Reshaping a nanobody against a bacterial Rossmann fold protein

The starting design is a 114-residue nanobody that rests its framework, CDR2 and CDR3 against loops and neighbouring helix and strand residues of its target, a predicted Rossmann fold nucleotide-binding protein from bacteria.

Target sequence: MGGGESAPPEDCAAAYRLGQLIAEEGWVLLNGGRPAGIMEASAKGAKDRGGLTIGILPGNSARHASKYIDIPVVTGMGDARNVINVLTSDAVVALPGKGGTISEVALALKNGKKVVLLNFDPGKIFETYRESGLLRNAGSPEEAVKIIRNEFCSGDRGGRPAEVVKK

Starting design: QVQLVESGGGLVQVGGSLRLSCVVSGSFSSSSPIGWYRQAPGKRREMVADIKGYGRILYAGSVKGRFTISRDNAKKTSYLQMNNVKPEDTGVYYCRLFDGQLYWGQGTQVTVSS

This is the structural model for those sequences.
Amino acid sequence: MGGGESAPPEDCAAAYRLGQLIAEEGWVLLNGGRPAGIMEASAKGAKDRGGLTIGILPGNSARHASKYIDIPVVTGMGDARNVINVLTSDAVVALPGKGGTISEVALALKNGKKVVLLNFDPGKIFETYRESGLLRNAGSPEEAVKIIRNEFCSGDRGGRPAEVVKK
Amino acid sequence: QVQLVESGGGLVQVGGSLRLSCVVSGSFSSSSPIGWYRQAPGKRREMVADIKGYGRILYAGSVKGRFTISRDNAKKTSYLQMNNVKPEDTGVYYCRLFDGQLYWGQGTQVTVSS
């Protein structure tokens, strides 16, 4: 999750690398599916390494999906589709973004999802979730993946991202 | 059960051509994407080309203009036409299909000699 069409090049590079690492772990990448900014970069990274990519699209046509999305899910829900992204995810990585990204982080934390902030500082609004261990910080895509892997290794209570892919 | 079998690999001279085939057995949706990936010795597997069920095609930059992916849904087969091959095209070529889950073939070796 992160900035859209105006995302800085460094954030897109981090998203690309994150996508590669997700695929290398055998995990499934889930994002908003649009050919823009963070969404396109992360999907490209995962696809380049043969990972599975799912895009939860806001509109009513799969034709608007990034070329790097294997499975376009057409919702017609606009921004409301972000609930589907959050509830379906086993973990969330948030890159720098605006109100929409902050809203998605809040929704994820409220639903008990683990969130890693990758080079993203939303201030102290989520501090209680950091203290509870749901919210972690990462300075690199590699660190973000390490944090997620450690949570599954030390107390795995659910399926891995790759195991939640359904027909 | 779905199975993928690649064929057509082998030795090819630099600048030459080779056509790979991936035959899919079993039942799968004609809308499912089919892709080709390769792995050179000591390197990670990388995407070469992908073709959607609706015909949209994606190529890696390193092969664009030289390779052509196609599919024949009646024959349940994807083809990768490799033209003007280079030494860096050497590797094991895998077919990839998503249909309910991710399927990979066993791979076919392509070796480009000078």

Numbering runs sequentially along each chain, without an antibody scheme. Binder Arg44, Asp50 and Arg96 form salt bridges with target Glu24, Lys47 and Asp70, respectively. Binder Met47 shares a backbone hydrogen bond with target Asp48, while binder Tyr37 and Trp104 lie against target Gly50. Every structure and change in binding here is computed, not measured.

1. Binder Lys52, in CDR2, hydrogen-bonds to the backbone of target Lys67 and Ile69, close to the like charge of target Lys47. Would K52M be a step backward? Prediction: No, more like standing still. Methionine rests against target Lys47 and Asp70, so relief from repulsion may offset the lost bonds. The starting design remains the current lead.

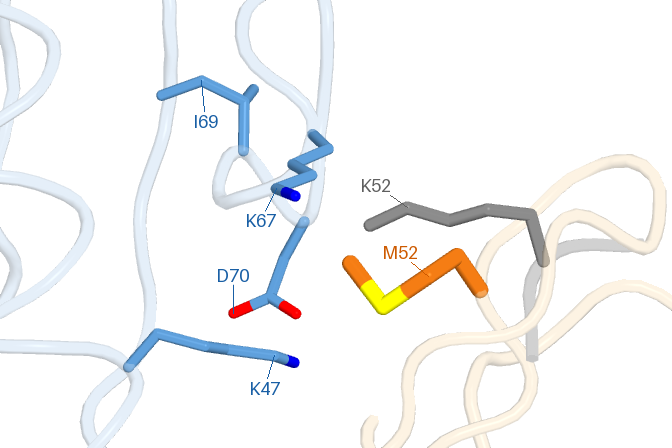
K52M beside target Lys47, Lys67, Ile69 and Asp70, with the old side chain gray, the new one orange and target residues blue. Only one of the repeated predictions is pictured each time, with dashes for its possible hydrogen bonds; a bond that most other predictions lack is treated as absent in the text.

2. Binder Gly53, in CDR2, has no lasting contact with the target. Suppose G53W were present. Would this be a poorer binder? Prediction: Yes, a far poorer one. No reliable bound arrangement emerges; perhaps the loop, as it stands, cannot accommodate so large a ring.

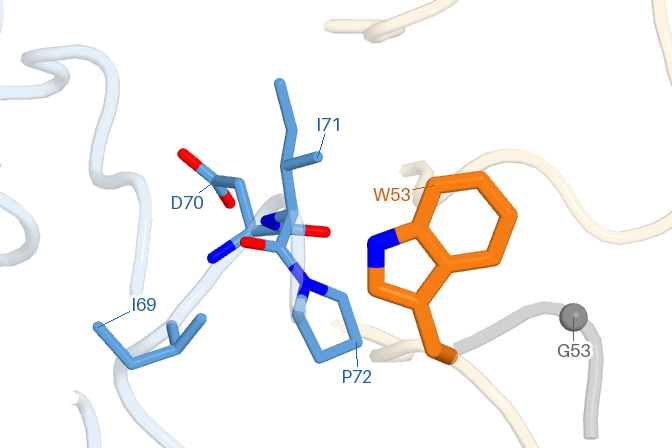
G53W laid onto the earlier design's pose, near target Ile69, Asp70, Ile71 and Pro72.

3. Binder Arg96, in CDR3, pairs with target Asp70 and hydrogen-bonds to the backbone of target Gly50 and Gly51. Does R96V strengthen, weaken or preserve binding? Prediction: Weakens it greatly. The binder's placement becomes uncertain, plausibly because valine supplies neither the charge nor the side-chain hydrogen bonds.

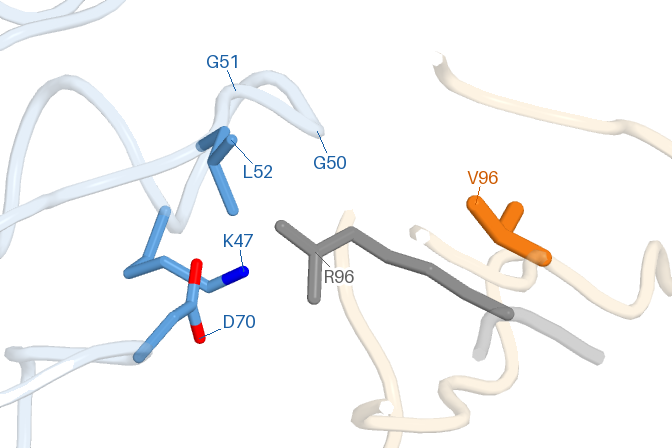
R96V with target Lys47, Gly50, Gly51, Leu52 and Asp70.

4. Binder Ile57, in CDR2, makes no consistent contact, and Gly100, in CDR3, only grazes target Lys166. Would I57W with G100P set the binder back? Prediction: Yes, binding worsens. The modelled complex is unreliable. Added bulk or a stiffened loop could be responsible, but this step cannot separate them.

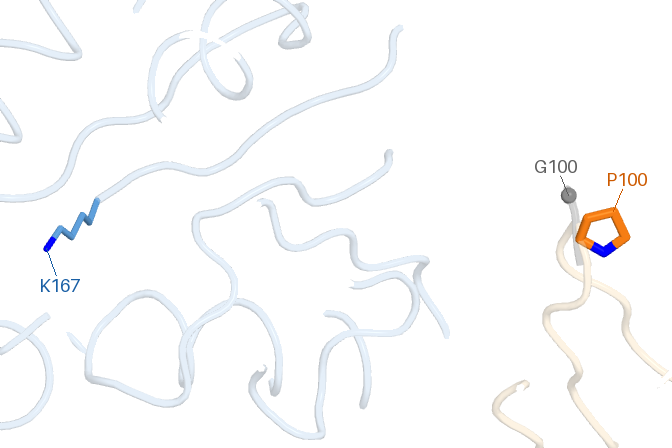
G100P near target Lys167.

5. Binder Phe98, in CDR3, lies against target Leu52 and Ile71. Suppose it carried the replacement F98L. Would binding suffer? Prediction: No, it is about as good as before. Leucine keeps both contacts and adds target Asp70; binder Leu102 reaches target Leu52, while binder Lys52 loses its bond to target Ile69. The ring seems dispensable, but the current lead is unchanged.

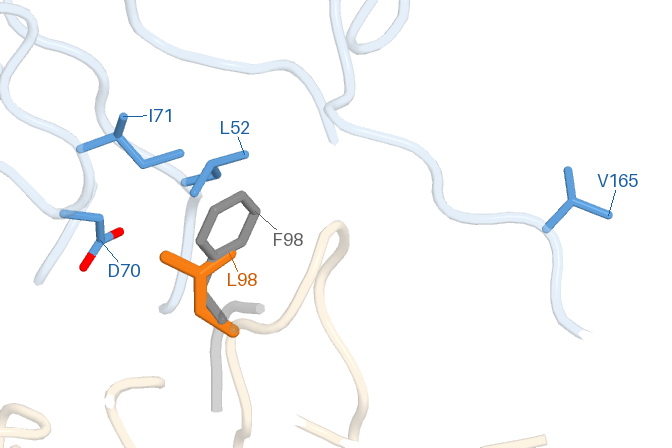
F98L among target Leu52, Asp70, Ile71 and Val165.

6. Binder Leu102, in CDR3, just brushes target Gly50. What is your best estimate for L102Y: stronger, weaker or unchanged binding? Prediction: Much weaker, by this estimate. The binder has no dependable placement. So light a contact does not explain the loss, though tyrosine may be too bulky here.

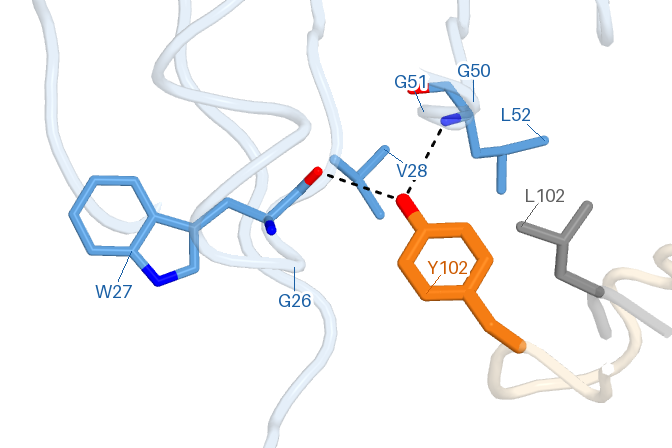
L102Y near target Gly26, Trp27, Val28, Gly50, Gly51 and Leu52.

7. Binder Lys52 still bonds to the backbone of target Lys67 and Ile69, and binder Gly53 still lacks a partner. Would K52M and G53W together be a step backward? Prediction: No, a step forward, and the pair enters the current lead. Met52 lies against target Lys47, while Trp53 hydrogen-bonds to the backbone of target Asp70 and covers Pro72. Binder Tyr54 now meets target Ala62 and Arg63, and target Lys47 gains contact with binder Leu58 while losing binder Met47. Neither replacement helps alone, which suggests that methionine lets the loop seat the tryptophan.

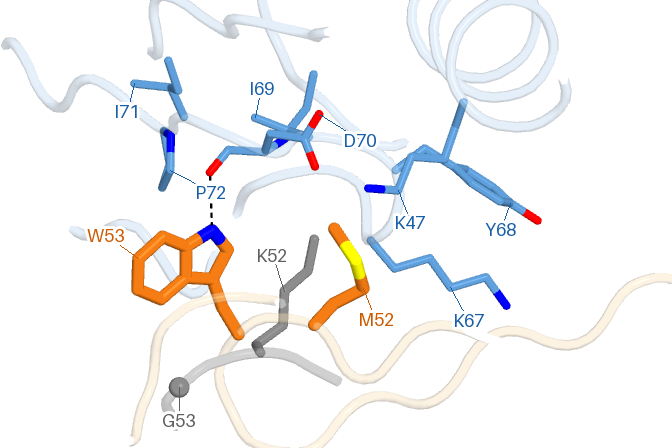
K52M and G53W with target Lys47 and the stretch from Lys67 to Pro72.

8. Binder Tyr54, in CDR2, rests on the target's helical Ala62 and Arg63. Suppose Y54F were present. Would the binder be poorer? Prediction: No, better, and Phe54 joins the current lead. The ring keeps both partners, while binder Arg56 loses its packing against target Lys67. These contacts do not explain the gain; shedding the hydroxyl may make the ring easier to bury.

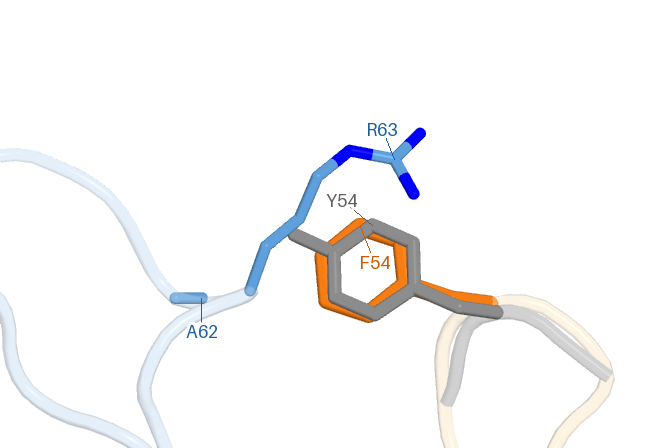
Y54F beside target Ala62 and Arg63.

9. Binder Phe54 touches target Ala62 and Arg63, and binder Leu58, also in CDR2, touches target Lys47, Lys67 and Tyr68. Does F54Y with L58I strengthen, weaken or preserve binding? Prediction: Weakens it. Tyr54 keeps the ring's contacts, but Ile58 misses target Lys47, and binder Asp50 sits near the like charge of target Asp70. Undoing the previous step may be enough to explain this, so isoleucine's share is unclear.

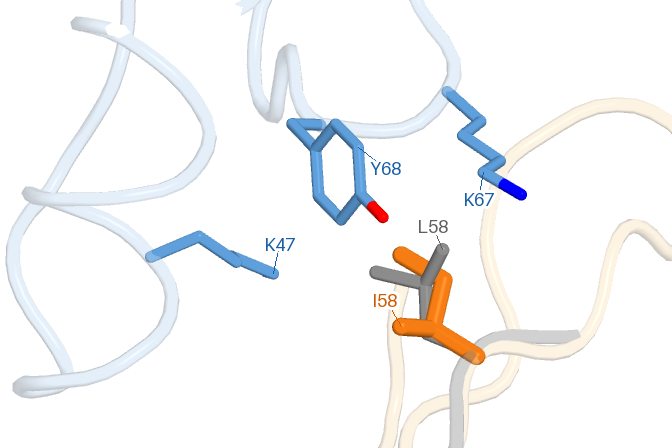
L58I with target Lys47, Lys67 and Tyr68.

10. In the current lead, binder Met52 lies against target Lys47 and Asp70. Would M52Q be a step backward? Prediction: Yes, binding worsens sharply. No trustworthy complex emerges. Glutamine is similar in length but polar, so methionine's nonpolar character probably matters beside binder Trp53.

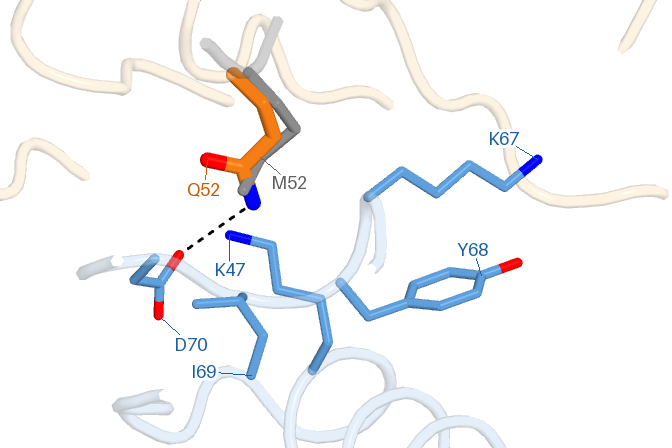
M52Q among target Lys47, Lys67, Tyr68, Ile69 and Asp70.

11. Binder Arg56, in CDR2, hydrogen-bonds to the backbone of target Arg63 and Ala65, while binder Met52 touches target Lys47 and Asp70. Suppose M52A and R56S were both present. Would this be a poorer binder? Prediction: Yes, a much poorer one. Its position on the target is unresolved. Both shorter side chains probably give up contacts, and either could account for the loss.

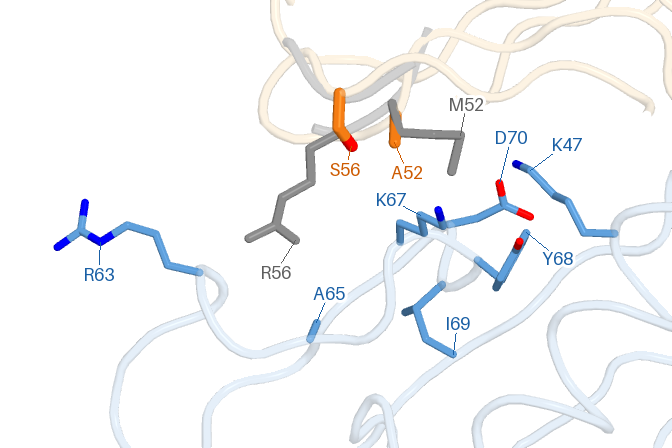
M52A and R56S with target Lys47, Arg63, Ala65 and Lys67 through Asp70.

12. Binder Phe54 sets its ring against target Ala62 and Arg63. Would you expect F54G to strengthen, weaken or preserve binding? Prediction: It weakens binding severely. The binder cannot be placed with confidence. Glycine removes the packing surface and may also make CDR2 too flexible.

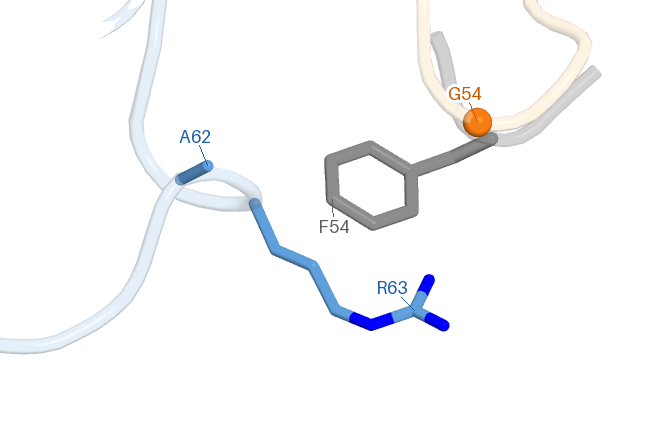
F54G laid onto the earlier design's pose, beside target Ala62 and Arg63.

13. Binder Phe54 has those same partners, and binder Leu102 skims target Gly50. Would F54V with L102K set the binder back? Prediction: Yes, a long way. No convincing arrangement appears. Branched valine may suit CDR2 poorly, or lysine may bring charge too near the target's nonpolar Leu52; neither effect is isolated.

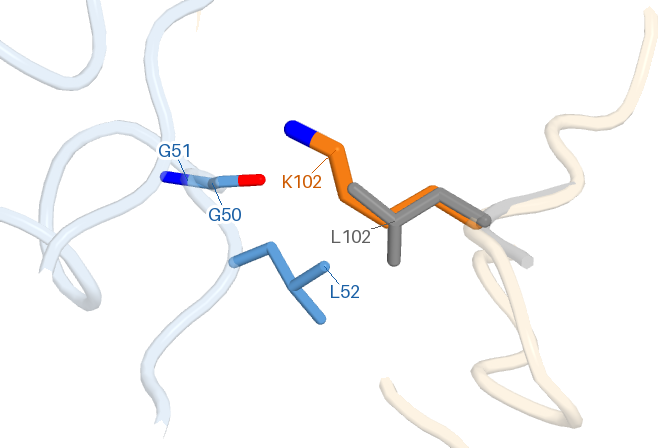
L102K laid onto the earlier design's pose, near target Gly50, Gly51 and Leu52.

14. Binder Phe98 still covers target Leu52 and Ile71. Suppose F98A were present. Would the binder be poorer? Prediction: No, better, and Ala98 joins the current lead. Alanine touches target Asp70 instead, and binder Asp50 comes near that same negative charge. The contacts offer no clear explanation, though a small side chain may let the surfaces settle together.

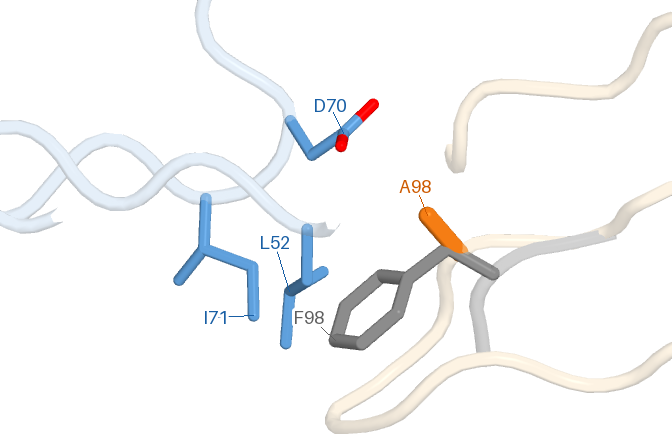
F98A with target Leu52, Asp70 and Ile71.

15. Binder Phe54 meets target Ala62 and Arg63, while binder Gln101, in CDR3, has no regular partner. Does F54N with Q101R strengthen, weaken or preserve binding? Prediction: Roughly preserves it, so the current lead stays. Asn54 has no stable contact, and Arg101 grazes target Leu52. Binder Trp53 reaches target Ala62 and moves its hydrogen bond from the backbone of target Asp70 to that of Ile69. Binder Tyr37 gains a bond to the backbone of target Lys47, while binder Arg56 loses both of its bonds. This rearrangement may compensate for the missing ring.

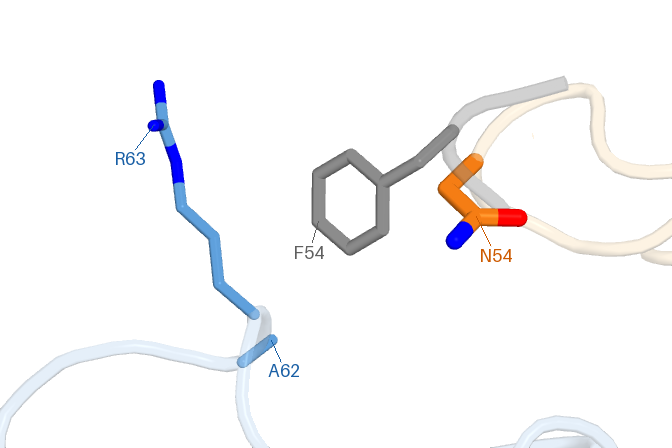
F54N beside target Ala62 and Arg63.

The best design comes from step 14. It carries K52M, G53W, Y54F and F98A, has a confidently modelled interface, and is predicted to bind far better than the start.

Final design: QVQLVESGGGLVQVGGSLRLSCVVSGSFSSSSPIGWYRQAPGKRREMVADIMWFGRILYAGSVKGRFTISRDNAKKTSYLQMNNVKPEDTGVYYCRLADGQLYWGQGTQVTVSS

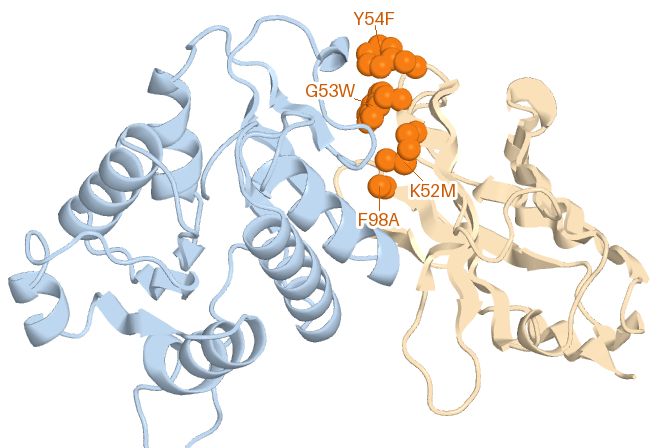
The whole final complex, with the target pale blue, the binder pale orange and side chains that differ from the start as orange spheres.

What, then, does this target want from a binder? The predictions favor arginine at binder position 96, engaging target Asp70 and the backbone of Gly50 and Gly51. Binder Tyr37, Arg44, Met47, Asp50 and Trp104 also carry the modelled interface, although no step tests them.

In CDR2, the predictions favor nonpolar Met52 together with Trp53, against target Lys47, Asp70 and Pro72. Phenylalanine is preferred to tyrosine at binder position 54, though asparagine is tolerated in a design with Ala98 and Arg101. Binder Arg56, bonding to the target backbone, and Leu58, against target Lys47, Lys67 and Tyr68, seem worth keeping, but neither is replaced alone. In CDR3, the preference is for small alanine at 98 and leucine at 102.

The predictions disfavor tryptophan at binder position 53 beside lysine or glutamine at 52, as well as glycine at 54, valine at 96 and tyrosine at 102. They also suggest judging neighbours together, since a replacement that harms predicted binding alone can help with a suitable partner.